Nanobody variants against a bacterial cupin domain

The target is a bacterial cupin domain: MILNNKPKMLDTTIIENNWRSRGFSFELWEDPPGQIWKDFRHETDELFMLLEGEVILTVGNKTLKPAIGEEVLIPAGVDHTVQTSSTTGSRWYYGYKIRR

The starting nanobody, numbered sequentially rather than by an antibody scheme: QVQLVESGGGLVQPGGSLRLSCAASGFEFSYYPMNWVRQPPGKGLEWVSDISSSGELTTYADSVEGRFTIIRDNDKKMVYLQMTSLKTEDTAVYYCARGKGPHIPGNRLEYLSYEGQGTQVTVSS

A model of the two together, with the target as the first chain:
Amino acid sequence: MILNNKPKMLDTTIIENNWRSRGFSFELWEDPPGQIWKDFRHETDELFMLLEGEVILTVGNKTLKPAIGEEVLIPAGVDHTVQTSSTTGSRWYYGYKIRR
Amino acid sequence: QVQLVESGGGLVQPGGSLRLSCAASGFEFSYYPMNWVRQPPGKGLEWVSDISSSGELTTYADSVEGRFTIIRDNDKKMVYLQMTSLKTEDTAVYYCARGKGPHIPGNRLEYLSYEGQGTQVTVSS
């Protein structure tokens, strides 16, 4: 029986290649504790993945607390907010669907 | 201290071309999205284009799409705006601006930081 209880180590290259193969860009951002980005909206789909720290992610009417390594799709045209924990910072990947 | 220095503006006839430059210093240039905005005579600021920190994603205002190209060189800490098929309505002072946060495609002037004096582009017969 194989159980993996260790924290998942994120392989940036694998994630980047996966996002690019699906037509998304790949960017890294870092926020200080307590940073809030309110009422974001854009006309292309976005992928989001928490790398480090804690965030509360609001996507339309849904409030999420993504796990480290959990990919979240933010659909085009949907209002969203990224709020970093007041006691930690955060680091996260994000990418937008690339128009070809 | 964050500095952005725009250059390359001038007087050009309709249909002409210009390349604007923006030299950046005082911050980790490769971590920040960059923007061009412009101020036409007697009007407020108008967003023109942005480019993600990697340079992979660019977006443009409808009025300039197909005619303008934003380019960045992270090694030289430069942003460029290649303008072609210029029109009289492109007359403006052009500014480069640093994004205050992660790249958001499209127009959010409130999330931009302005440090330079701009460069004048005049399109006239």

All structures and outcomes here are computed predictions, untested by experiment.

Problem: Binder P105, in the long third loop, rests against target H42 and Y96. Does P105→R weaken or strengthen predicted binding?

Solution: It weakens it, so the starting nanobody remains the working design. No reliable pose emerges. A long, charged arginine may fit poorly where the compact proline ring sat.

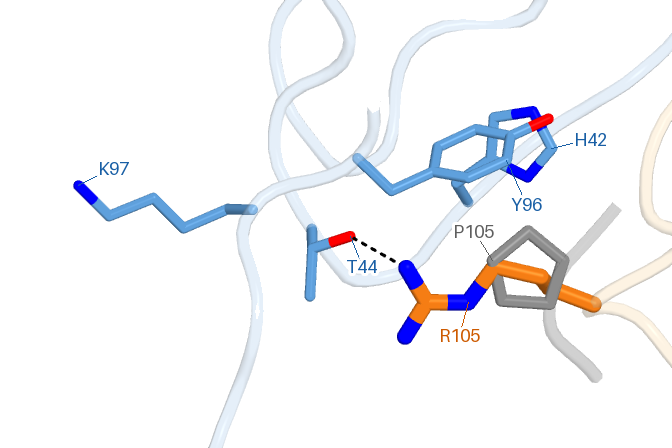
P105→R beside target H42, T44, Y96 and K97, with the old side chain gray, the new one orange and target residues blue. In every panel, a dashed line is a polar contact in that particular model; the text follows the consensus of the predictions, so the two can differ.

Problem: Binder S54, in CDR2, hydrogen-bonds to target E27, while third-loop G101 grazes target W29 and W37. Should S54→H with G101→L be avoided?

Solution: Yes, predicted binding drops. The candidate cannot be placed with confidence. Both substitutions add bulk, and either could be responsible.

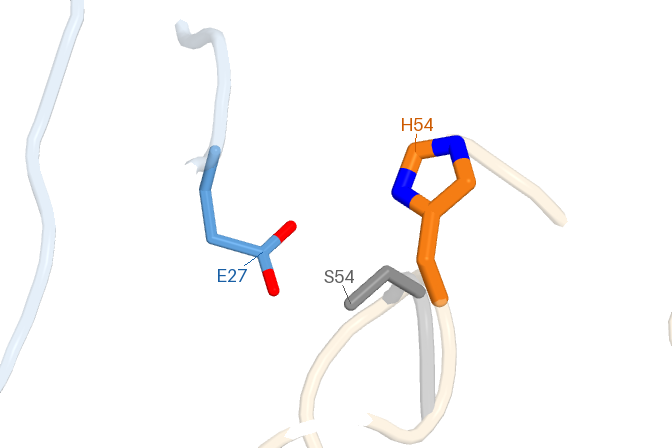
S54→H near target E27, overlaid on the earlier design's pose.

Problem: Binder S53, in CDR2, also hydrogen-bonds to target E27. How would you characterise the outcome of S53→G?

Solution: Greatly improved predicted binding, and this becomes the working design. Glycine only brushes E27, but binder Y31 now packs against target W29. Removing the side chain may let the loops settle into packing worth more than the lost bond.

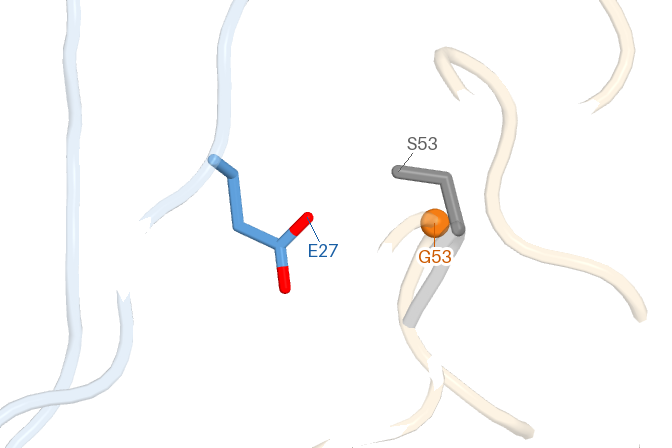
S53→G beside target E27.

Problem: Binder L57, in CDR2, lies against target S25 and Y96. Could you check whether L57→I gives the target a stronger partner?

Solution: The predicted partner is about equivalent, so L57 stays. Isoleucine keeps both contacts, probably because it is similarly sized and hydrophobic.

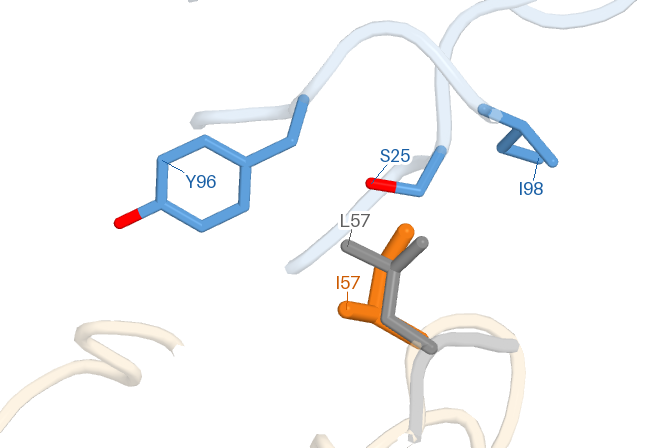
L57→I with target S25, Y96 and I98.

Problem: Binder G53 skims target E27. Binder E56, also in CDR2, forms a salt bridge with target R20, contacts S25 and hydrogen-bonds to the F26 backbone, though near the like-charged E27. Does G53→A with E56→A weaken or strengthen binding?

Solution: It weakens predicted binding. A53 still skims E27, while A56 only grazes target R20, S25 and I98. Losing the salt bridge and hydrogen bond is a plausible cause, though neither substitution is isolated.

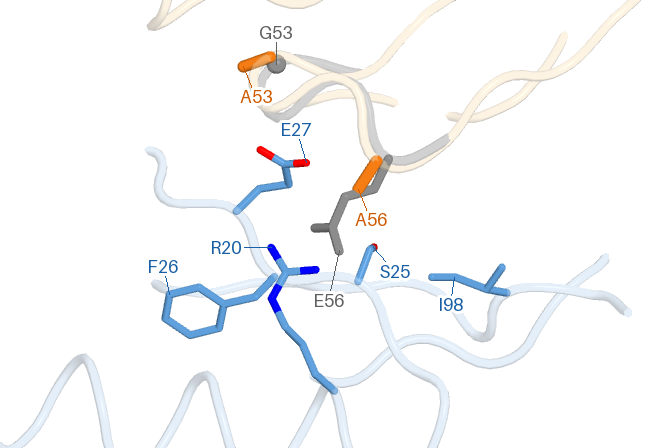
G53→A and E56→A with target R20, S25, F26, E27 and I98.

Problem: Binder G101 lightly touches target W29 and W37. Should G101→A be avoided?

Solution: Yes, predicted binding drops sharply, with no dependable pose. Even a methyl group may crowd the tryptophans, or the loop may need backbone angles that favor glycine.

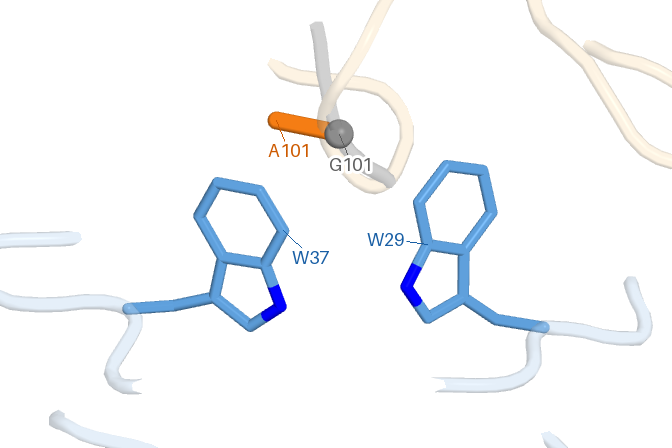
G101→A beside target W29 and W37.

Problem: In the binder's third loop, K100 brushes target W29 and W37, and P105 rests on target Y96. What is the outcome of K100→I with P105→I?

Solution: Severely impaired predicted binding. I100 grazes only W37, I105 makes no lasting contact, and binder I104 loses its packing against target F40. The branched side chains may distort the loop, but their separate effects are unknown.

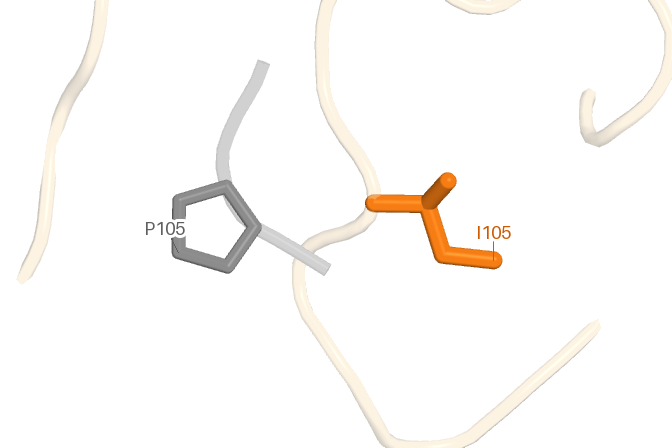
P105→I, with the old binder overlaid on the new pose and no target residue close enough to draw.

Problem: Binder E110 and S113, late in the third loop, have no consistent target contact. Does E110→S with S113→D give the target a stronger partner?

Solution: Yes, a stronger one is predicted, and both substitutions join the working design. Neither new residue engages the target steadily, but binder Y111 gains packing against target W37. The effect may be indirect, through loop shape, and cannot be assigned to either substitution.

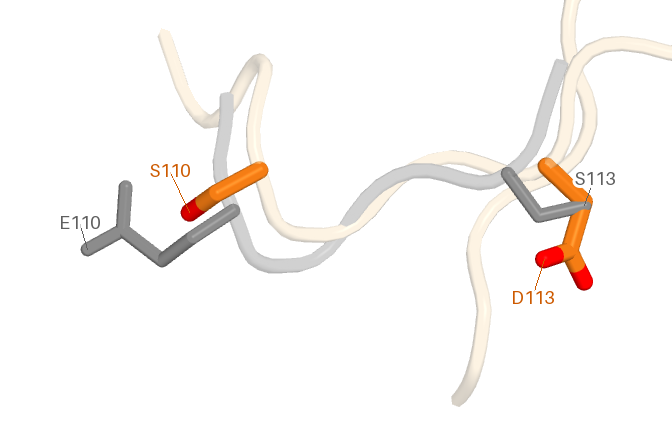
E110→S and S113→D, with no target residue close enough to draw.

Problem: Binder P102, in the third loop, nestles among target W29, W37, F40, W92 and Y94. Does P102→M weaken or strengthen binding?

Solution: It greatly weakens predicted binding and leaves the pose uncertain. Methionine is hydrophobic too, so this aromatic pocket probably favors proline's compact, rigid shape.

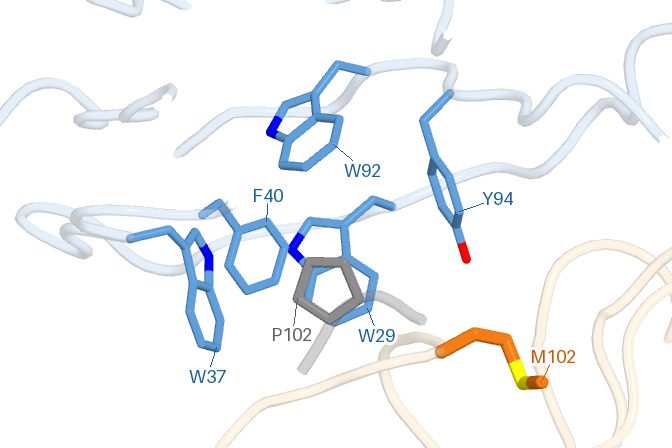
P102→M among target W29, W37, F40, W92 and Y94.

Problem: Binder S54 makes backbone and side-chain hydrogen bonds with target E27, and binder P102 occupies the aromatic pocket. Should S54→Y with P102→S be avoided?

Solution: Yes, predicted binding falls steeply. No convincing pose is found. Tyrosine might crowd E27 and polar serine might suit the pocket poorly, but the pair cannot separate these effects.

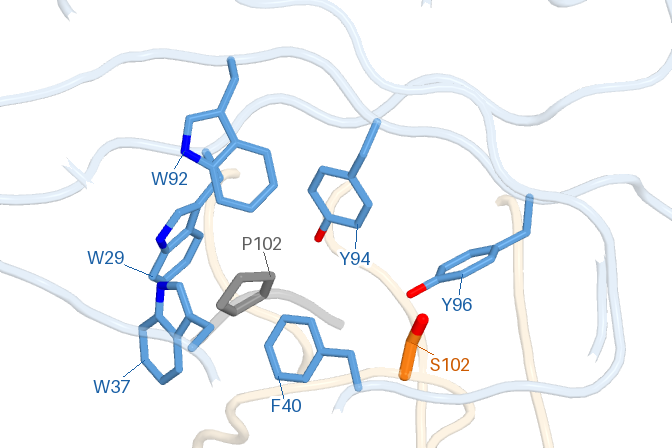
P102→S, overlaid on the earlier design's pose, with target W29, W37, F40, W92, Y94 and Y96.

Problem: Binder Y31, in CDR1, lies along target strand residues L28, W29 and E30. How would you characterise the outcome of Y31→L?

Solution: Improved predicted binding, so L31 enters the working design. It touches the same residues, so the contacts alone do not explain the gain. The smaller hydrophobic side chain may fit the strand more comfortably.

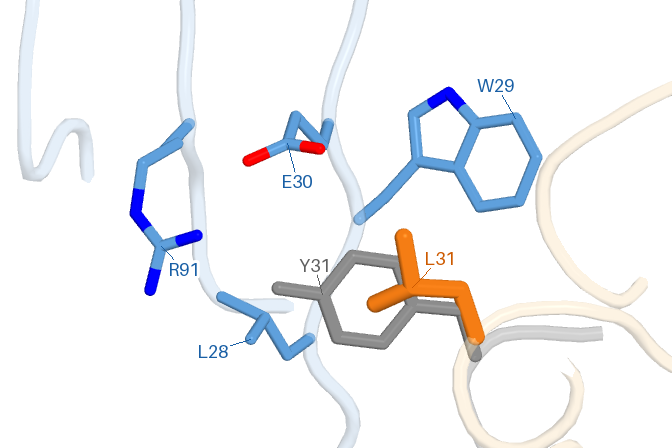
Y31→L with target L28, W29, E30 and R91.

Problem: Binder P105 sits against target Y96. Could you check whether P105→V makes a stronger partner than the working design?

Solution: It makes a far weaker one in the prediction. Valine only skims target H42 and Y96, although binder E56 gains contact with target I98. As with arginine and isoleucine, losing proline's backbone constraint may be the cost.

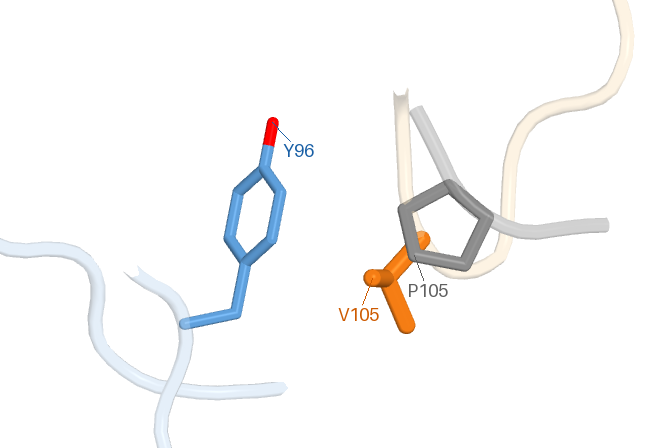
P105→V beside target Y96.

Problem: Binder K100 makes glancing contact with target W29 and W37. Does K100→L weaken or strengthen binding?

Solution: It greatly weakens predicted binding. Leucine still grazes both tryptophans, but binder Y111 loses its packing on W37. Lysine may help arrange the loop despite touching the target so little.

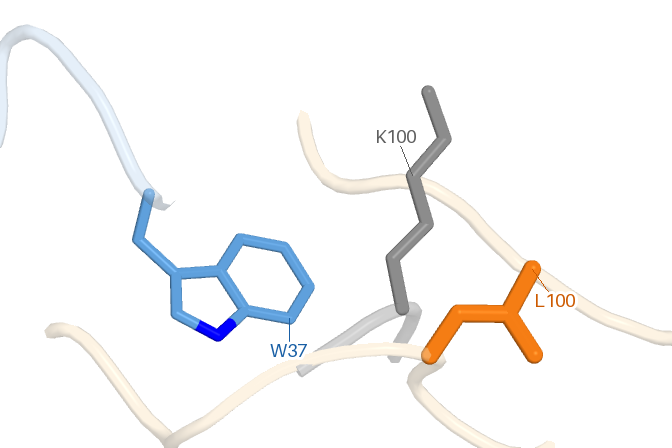
K100→L beside target W37.

Problem: Binder G101 lies just within reach of target W29 and W37. Should G101→V be avoided?

Solution: Yes, predicted binding drops heavily, and the candidate has no trustworthy pose. Together with alanine's result, this suggests that the space or the backbone shape here cannot accommodate a side chain.

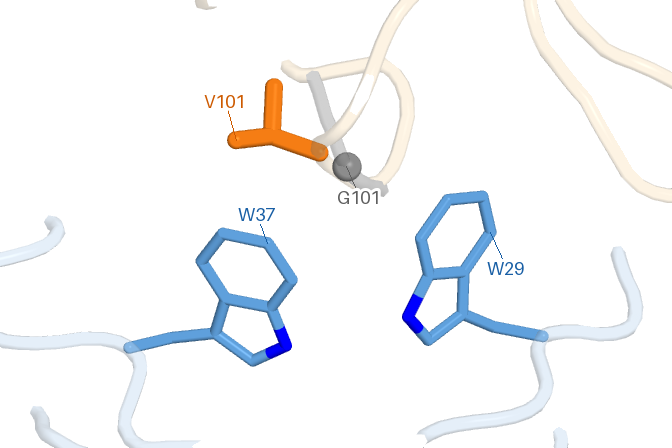
G101→V beside target W29 and W37.

Problem: Binder P102 contacts target W29, W37, F40, W92 and Y94. What is the outcome of P102→L?

Solution: Severely impaired predicted binding, with no settled pose. As with methionine, hydrophobic bulk seems unable to replace the proline ring.

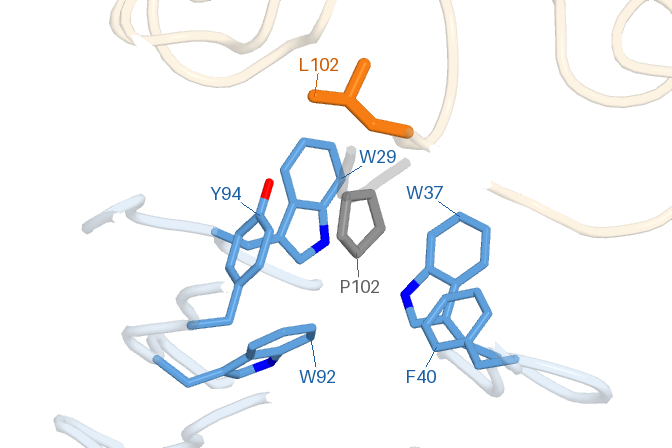
P102→L, overlaid on the earlier design's pose, among target W29, W37, F40, W92 and Y94.

Problem: Binder E56 pairs with target R20, touches S25 and hydrogen-bonds to the F26 backbone, close to E27. Does E56→D give the target a stronger partner?

Solution: No, a roughly equivalent one is predicted, and E56 stays. Aspartate keeps all these contacts, including the nearby like charge, so the carboxylate seems to matter more than side-chain length.

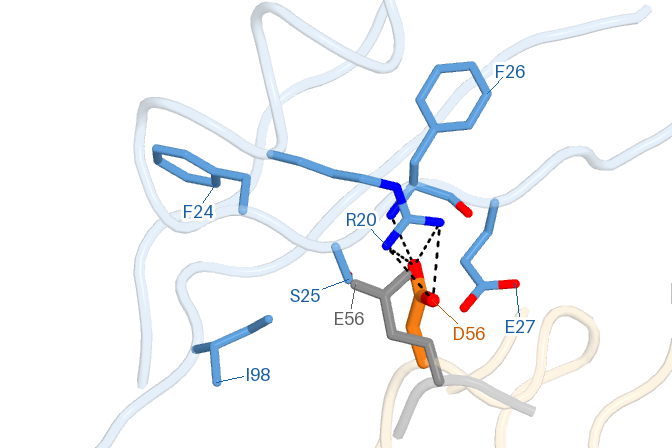
E56→D with target R20, F24, S25, F26, E27 and I98.

Problem: Binder P102 sits in the aromatic pocket, and nearby binder I104 leans on target F40. Does P102→L with I104→V weaken or strengthen binding?

Solution: It greatly weakens predicted binding, and neither residue can be placed reliably. P102→L alone is similarly damaging, so this candidate says little about valine at 104.

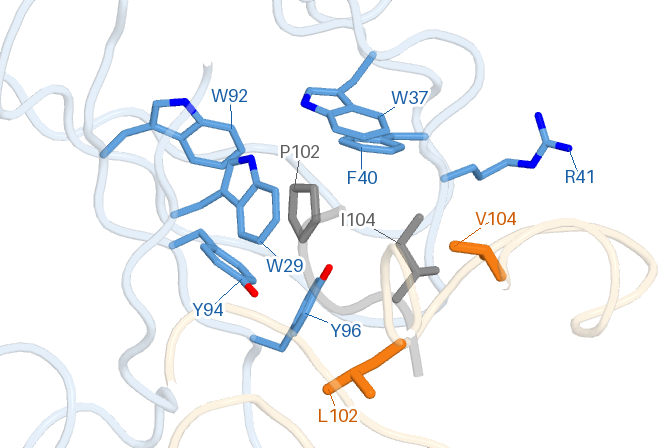
P102→L and I104→V, overlaid on the earlier design's pose, with target W29, W37, F40, R41, W92, Y94 and Y96.

The best design overall carries Y31→L, S53→G, E110→S and S113→D. It is predicted to bind far better than the start, with a confidently modelled interface.

Its sequence: QVQLVESGGGLVQPGGSLRLSCAASGFEFSLYPMNWVRQPPGKGLEWVSDISGSGELTTYADSVEGRFTIIRDNDKKMVYLQMTSLKTEDTAVYYCARGKGPHIPGNRLSYLDYEGQGTQVTVSS

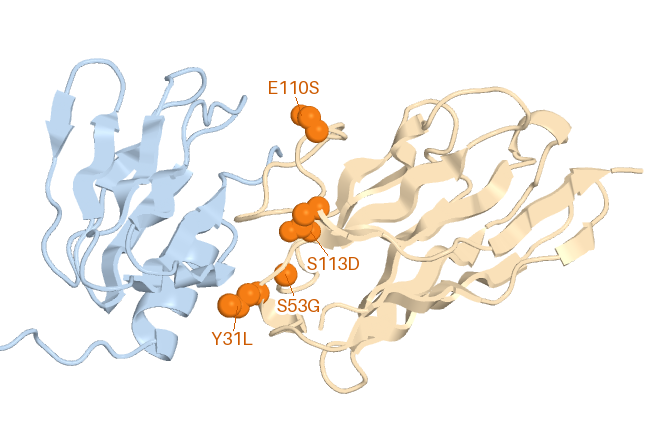
The whole final complex, with the target pale blue, the binder pale orange and side chains that differ from the start as orange spheres.

For this target, the predictions favor a third loop shaped to its aromatic surface. Binder P102 sits among target W29, W37, F40, W92 and Y94, and binder H103 makes backbone hydrogen bonds with target Y94 and Y96. Binder I104, P105 and Y111 cover target F40, Y96 and W37 respectively, while binder R108 hydrogen-bonds to the backbone of target R41. Lysine at 100, glycine at 101 and the S110 and D113 pair appear to support this loop.

In CDR2, they favor glycine at 53, serines at 52 and 54 to hydrogen-bond with target E27, an acidic residue at 56 for target R20, and leucine or isoleucine at 57 against target S25 and Y96. In CDR1, leucine is preferred to tyrosine at 31, joining binder Y32 on target W29. They argue against replacing either proline at 102 or 105, adding a side chain at 101, making 100 hydrophobic and, less certainly, removing the acid at 56.